# Side-chain swaps in a minibinder against a GDSL-type esterase/lipase

The target is a GDSL-type esterase/lipase family protein from Actinomycetes.

Target sequence: MPARLKKVRQDYDRMLEVLHERAPHAKILAVGHPTVIPRDTSSCDFGDLTQFGTITQGNLERLRDDVLEPLNKAISDSTGTQDAADFVDIHASSRNHSVCDDSKWVEGFVTLPDRLSFVHPNALGHRNAADHVEEAMLNTIS

Starting binder sequence: MDWEEIFDELDERKPKTDEEVAEALAEVLRKHGVEVEPLYIPGKFKAILYIPEDGGLFHVILVYKSEKDLRN

This is the structural model for those sequences.
């Protein structure tokens, strides 16, 4: 995973550079991902295929701490290197709306036969993300 | 995903405005199997670029102002 995180950061840096070169009057908003795994994983129903299935609690915490949160930080750090880009943080606002929360804004891991299913924002999660993006866009205009 | 190939294909379309860049990039990404999710706000135009499935769980949004918006 460290090599993949480095690759993600390098790709993001290059993408932001190219986007700004090609669209110099556009503002770039890089949207992070919402909270997926709660801080207290004891709230999860381990073995539940609508949450994280057979992933162990320890591995879920490693996924949160060593993959998901560093991925979000890599995006945030990359946008900090590009003056035309801003980071839109939807992780903090969704902290109590993880896969394991009653009021979840993300759906759990779902495996489809033809493609790998990922944890996806549901309608409420998309609404929260859209609200934060709209606010950031309006700030860009003003 | 090979972003250099994506950028080369974008340049081949010779977009001239920020809006044309966003639209061309969305078309190129869709050709490569990337799901592009548009976000539309009335009176303002944005391209939403969805990062490919093997690139993780993040989005990039290119915000631009149309000439119509600049005159308001």

All structures and binding outcomes here are computed predictions, not measurements.

Round 1. The binder's Asp11, in its first helix, forms a salt bridge with target Arg22. How does Asp11Ser alter the way the binder recognises the target? Prediction: recognition worsens greatly, and the variant cannot be placed reliably on the target. Serine is short and uncharged, so loss of the salt bridge is the likely cause. The starting design remains the running best.

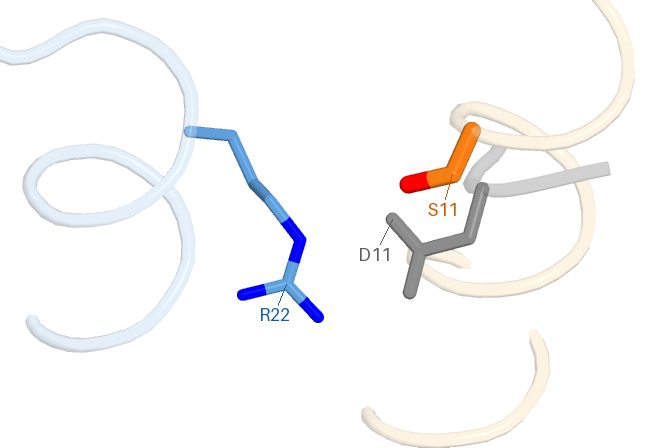
Asp11Ser overlaid on the earlier pose beside target Arg22, with the old side chain gray, the new one orange and target residues blue. Only one of the repeated predictions is pictured each time, with dashes for its possible hydrogen bonds; the description keeps to bonds found in a majority of the models.

Round 2. Leu39, in the binder's first strand, only grazes target Val133 and Met137. Would ordering Leu39Ile give a better binder? Prediction: no, an equivalent one. Ile39 rests against Met137, with small contact changes elsewhere. The two similarly sized hydrophobic residues seem interchangeable here, and the swap is not kept.

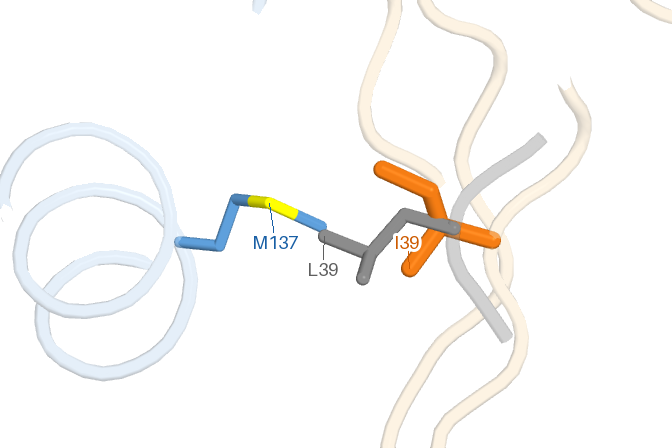
Leu39Ile with target Met137, the old binder overlaid on the new pose.

Round 3. Leu57, in a binder loop, brushes target His33 and Val119. Is the target expected to be bound less tightly after Leu57Glu? Prediction: no, about equally tightly. Glu57 lies against target Phe118. The loop probably leaves the charge access to water, but with no gain the running best stands.

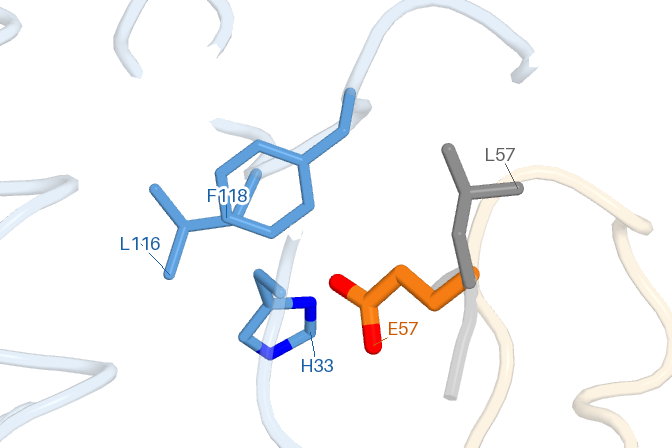
Leu57Glu with target His33, Leu116 and Phe118, the old binder overlaid on the new pose.

Round 4. Leu49, in the binder's second strand, makes only glancing contact with target Leu19. Is Leu49His predicted to strengthen or weaken binding? Prediction: it strengthens binding, and the variant becomes the running best. His49 has no lasting contact with the target, so the contacts do not explain the gain. An effect on the binder's own fold is possible.

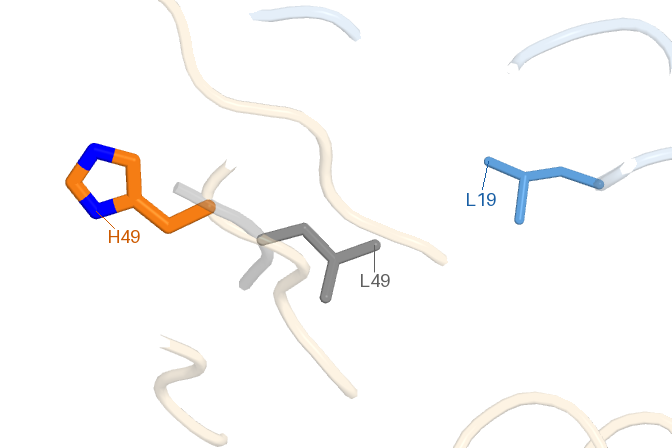
Leu49His with target Leu19.

Round 5. Lys46, also in the binder's second strand, has no stable target contact in the running best. Would dropping Lys46Tyr from the panel mean missing a better binder? Prediction: no, binding declines, so lysine stays. Tyr46 does not engage the target either, and the interface offers no clear reason for the loss.

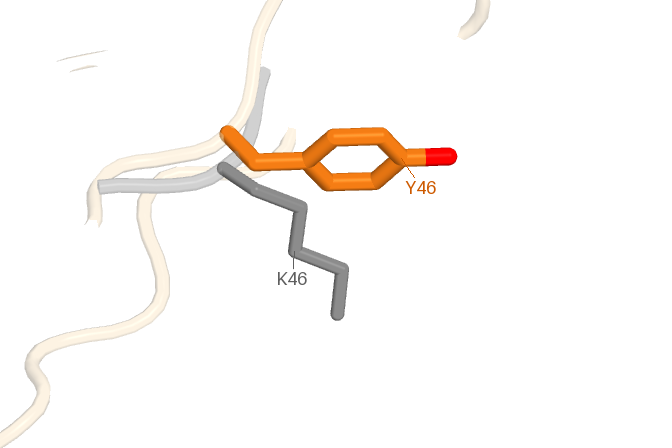
Lys46Tyr, with no target residue near enough to draw.

Round 6. The binder's Asp8 (first helix) and Pro52 (second strand) have no lasting target contacts, while His59 (third strand) lies against target Val31 and pairs with it through backbone hydrogen bonding. How do Asp8Lys, Pro52Asp and His59Asn together alter recognition? Prediction: recognition improves, and all three enter the running best. Asn59 keeps both interactions with Val31, Lys8 and Asp52 make no stable contact, and binder Phe58 leaves target Tyr12. These contacts do not account for the gain, and no single swap can be credited.

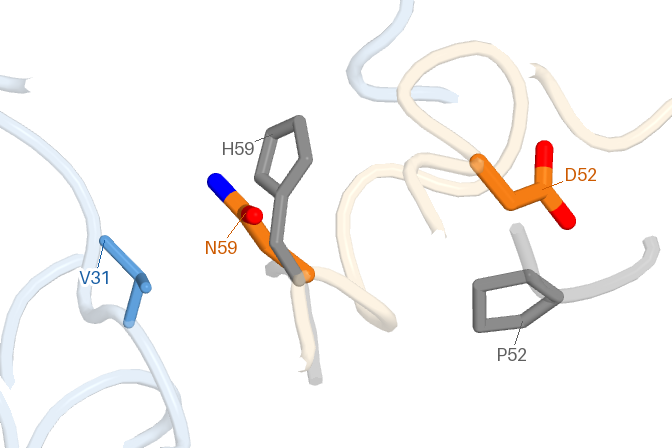
His59Asn and Pro52Asp with target Val31.

Round 7. Binder Lys46 still makes no stable target contact. Would ordering Lys46Tyr on this new background give a better binder? Prediction: no, a far worse one, and it is set aside. Tyr46 again stays clear of the target. Elsewhere, binder Leu39 and Phe45 lose their hold on target Met137 and Ile141, and binder Asp52 approaches the like-charged target Asp11. The harm appears indirect, perhaps because tyrosine changes how the binder's strands sit.

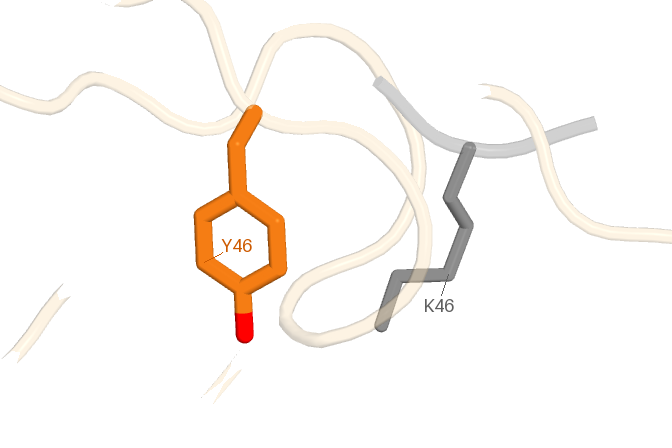
Lys46Tyr, with the old binder overlaid on the new pose and no target residue near enough to draw.

Round 8. Asp18, in the binder's second helix, nestles against target Ala23, His25 and Ala26, and hydrogen-bonds to the backbone of the last two. Is the target expected to be bound less tightly after Asp18Tyr? Prediction: yes, much less tightly, with no dependable bound arrangement. A bulky ring probably cannot reproduce the way a carboxylate accepts hydrogen bonds from this loop. Aspartate stays.

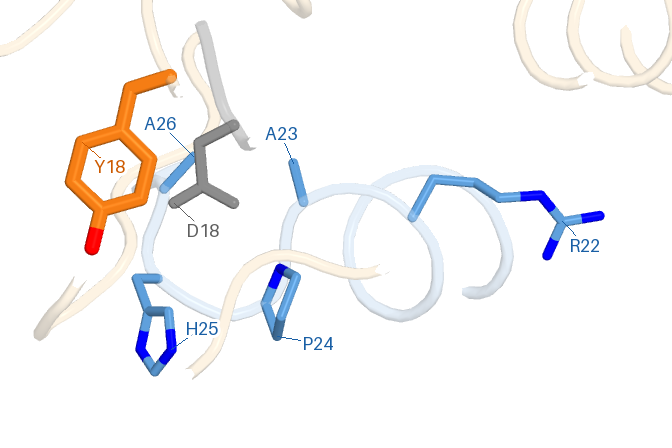
Asp18Tyr overlaid on the earlier pose, with target Arg22, Ala23, Pro24, His25 and Ala26.

Round 9. Phe7, in the binder's first helix, covers Met15 and Val18 on a target helix. Is Phe7Leu predicted to strengthen or weaken binding? Prediction: it weakens binding and is not kept. Leu7 reaches Val18 but not Met15. The binder shifts, and its Leu39, Phe45 and Leu57 lose hydrophobic contacts. Leucine is probably too small to span the patch that the ring covers.

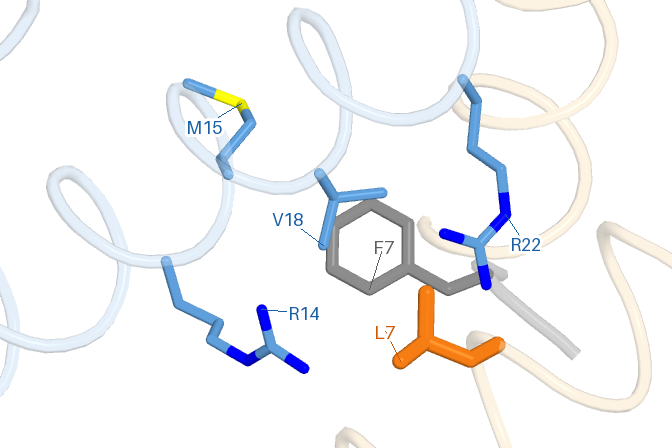
Phe7Leu with target Arg14, Met15, Val18 and Arg22.

Round 10. Binder Asp18 still holds the target loop at Ala23, His25 and Ala26. Would dropping Asp18Ile from the panel mean missing a better binder? Prediction: no, binding declines sharply, so the running best stands. Ile18 makes no lasting contact, the binder moves, and its Val21 leaves target Arg22 and Ala23. Isoleucine's side chain cannot hydrogen-bond, so its result, like tyrosine's, suggests that this loop needs a well-placed acceptor more than hydrophobic bulk.

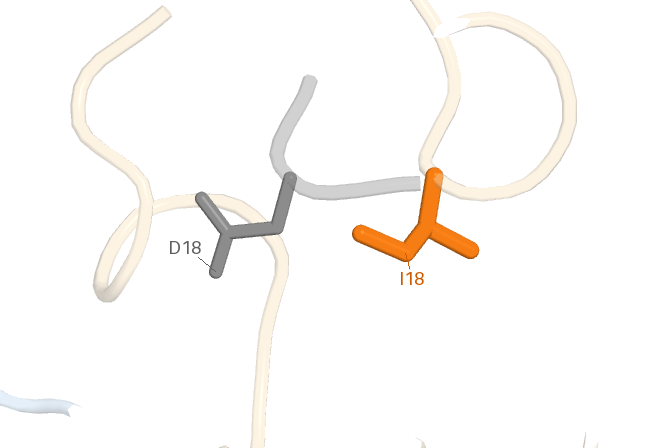
Asp18Ile, with the old binder overlaid on the new pose and no target residue near enough to draw.

Round 11. Leu62, in the binder's third strand, rests on target Ala26. How does Leu62Glu alter recognition? Prediction: recognition worsens greatly, and leucine is retained. The strand pairing slips by one residue. Glu62 now bonds to the backbone of target Leu29 and lies against Leu29 and Val133, while binder Val60 replaces Asn59 opposite target Val31. A charge is probably unwelcome at the original hydrophobic site, and its new surroundings are also nonpolar.

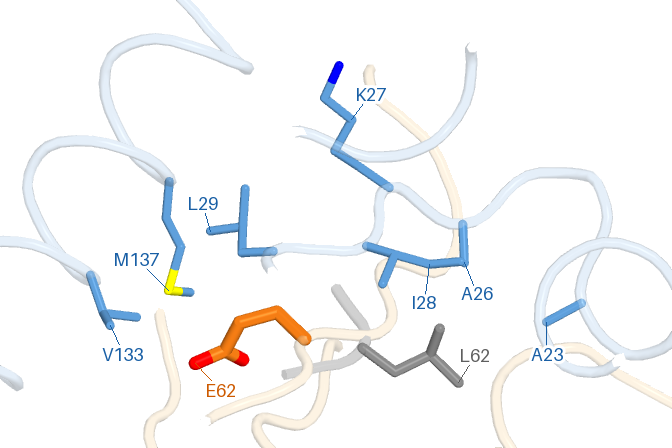
Leu62Glu with target Ala23, Ala26, Lys27, Ile28, Leu29, Val133 and Met137.

Round 12. The binder's Trp3 (first helix) touches target Asp11 and Met15, its Asp18 holds the His25–Ala26 backbone, and its loop residue Glu53 skims target His120. Would ordering Trp3Tyr, Asp18Glu and Glu53Ala together give a better binder? Prediction: no, an equivalent one, so none is kept. Tyr3 still meets Met15, and Ala53 makes no stable contact. Glu18 preserves the backbone hydrogen bonds and adds bonding to His25. This fits a need for a carboxylate at position 18, although the combined swaps could mask one another's effects.

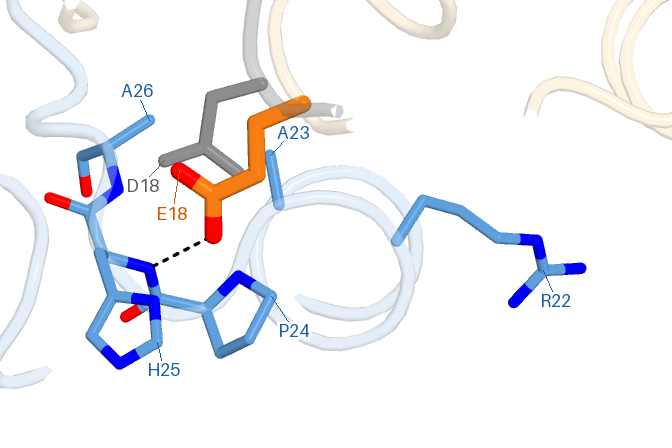
Asp18Glu with target Arg22, Ala23, Pro24, His25 and Ala26.

Round 13. Ile61, in the binder's third strand, pairs with the backbone of target Leu29 and presses against Leu29 and Val133. Is the target expected to be bound less tightly after Ile61Val? Prediction: no, more tightly, and this variant becomes the running best. Val61 keeps its interactions with Leu29 and touches target Met137 in place of Val133. Binder Ile41 gains contact with target Ile141, and binder Tyr64 with target Ala26. Valine retains the branching that suits a strand, and its smaller size may let the surfaces settle closer.

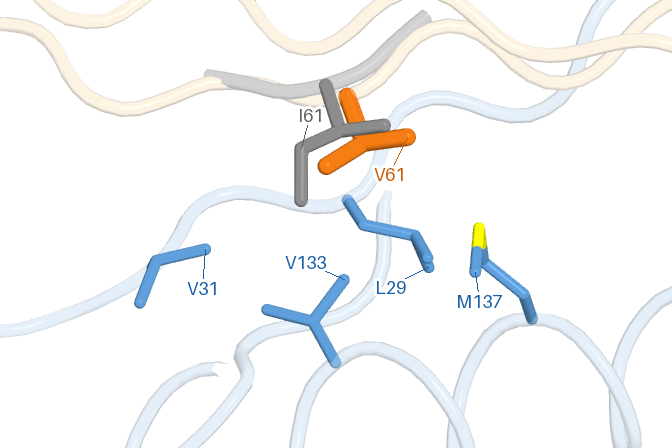
Ile61Val with target Leu29, Val31, Val133 and Met137.

Round 14. Binder Asn59 lies against target Val31 and pairs with its backbone. Is Asn59Leu predicted to strengthen or weaken binding? Prediction: it weakens binding greatly and is discarded. Leu59 keeps both interactions, but the binder shifts, pulling its Ile41 and Phe45 off target Ile141 and its Leu57 off target Leu71. Histidine and asparagine are both accommodated here, which suggests a preference for a polar side chain, though the local contacts do not show why.

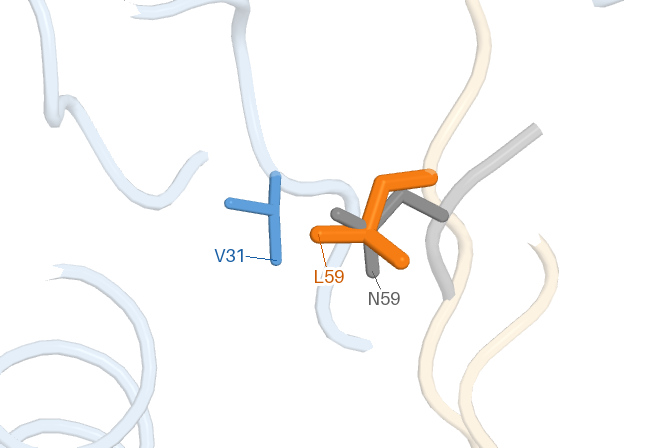
Asn59Leu with target Val31.

Round 15. Val60, in the binder's third strand, sits in loose contact with target Tyr12, Met15, Leu19, Ile28, Leu29 and Ala30. Would dropping Val60Tyr from the panel mean missing a better binder? Prediction: no, binding declines steeply, and valine stays. Tyr60 presses on Met15 and Leu19, but the binder is displaced, and the contacts that its Ile41, Val61 and Tyr64 gained in round 13 disappear. The space is probably too tight for a ring, so extra local contact costs the wider fit.

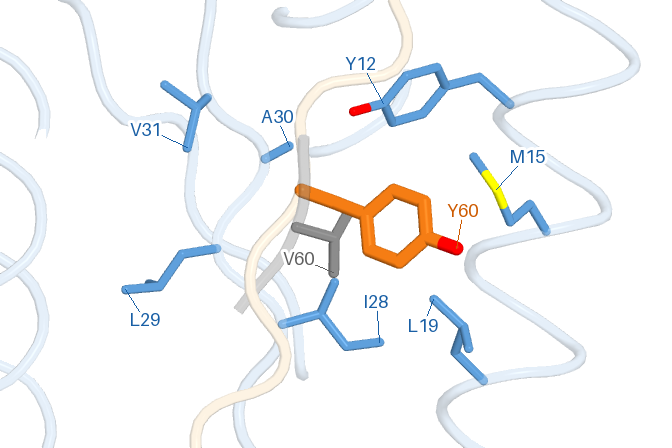
Val60Tyr with target Tyr12, Met15, Leu19, Ile28, Leu29, Ala30 and Val31.

Round 16. In the binder's strands, Phe45 touches target Ile141, Phe58 touches target Met15, and Val61 meets target Leu29 and Met137. How do Phe45Leu, Phe58Asn and Val61Ile together alter recognition? Prediction: recognition worsens greatly, and the running best stands. Leu45 still reaches Ile141, but Asn58 only skims target Tyr12, His33 and Ile75. Ile61 keeps its backbone pairing while its side chain moves to target Val31 and Val133. Undoing round 13 probably contributes, and losing the ring at 58 may too, but their shares cannot be separated.

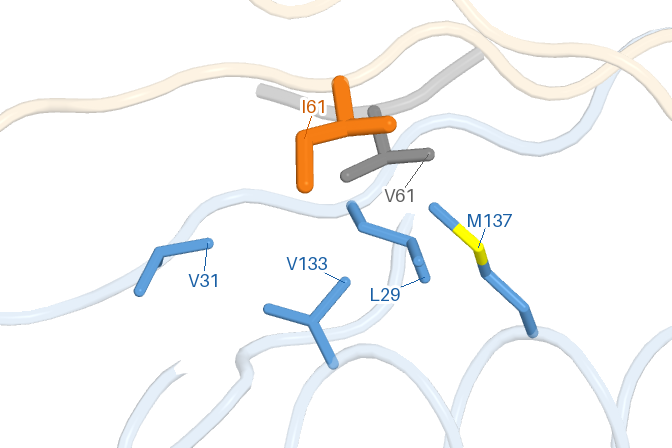
Val61Ile with target Leu29, Val31, Val133 and Met137.

Round 17. The binder's Glu4 (first helix) forms a salt bridge with target Arg14, and its loop residue Asp54 forms another with target Arg115. Binder Gly55 grazes target Leu116 and Phe118. Would ordering Glu4Ala, Asp54Thr and Gly55Met together give a better binder? Prediction: no, a far worse one, and none is kept. Both salt bridges vanish, Met55 only brushes target His33 and Leu71, and the binder shifts. Lost charge pairing and a less flexible loop are both plausible causes, but neither is isolated.

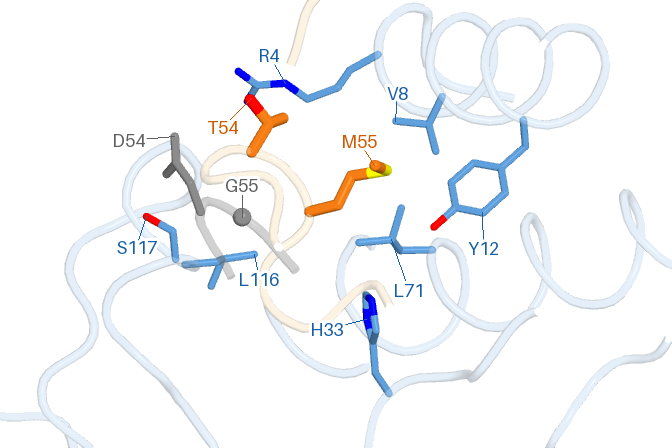
Gly55Met and Asp54Thr with target Arg4, Val8, Tyr12, His33, Leu71, Leu116 and Ser117.

The overall best is the design from round 13, carrying Asp8Lys, Leu49His, Pro52Asp, His59Asn and Ile61Val. It is predicted to bind far better than the starting design, with a confidently modelled interface.

Final binder sequence: MDWEEIFKELDERKPKTDEEVAEALAEVLRKHGVEVEPLYIPGKFKAIHYIDEDGGLFNVVLVYKSEKDLRN

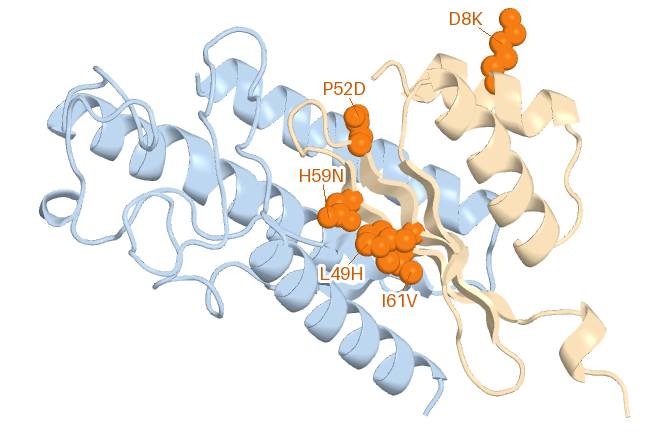
The final complex, with the target pale blue, the binder pale orange and the side chains that differ from the start shown as orange spheres.

For this target, the predictions favor a binder strand whose positions 59, 61 and 63 pair with the backbones of target Val31, Leu29 and Lys27. Along that strand they prefer a polar residue at 59, compact valines at 60 and 61, and hydrophobic leucine at 62. Around it, binder Trp3, Phe7 and Phe58 cover target Met15, with the ring at 7 also reaching Val18, while binder Leu39, Ile41 and Phe45 cover target Met137 and Ile141.

The predictions also favor acidic anchors: binder Asp11 facing target Arg22, and aspartate, or probably glutamate, at 18 against the target's His25–Ala26 backbone. The salt bridges from binder Glu4 and Asp54 to target Arg14 and Arg115 look worth keeping, though their separate value is untested. Histidine at binder position 49 is favored for reasons the contacts leave open.

The predictions argue against neutralising binder position 11 or 18, shrinking the ring at 7, and placing tyrosine at 46 or 60, leucine at 59 or glutamate at 62. A new local contact is rarely worthwhile in these models if it unseats the rest of the binder.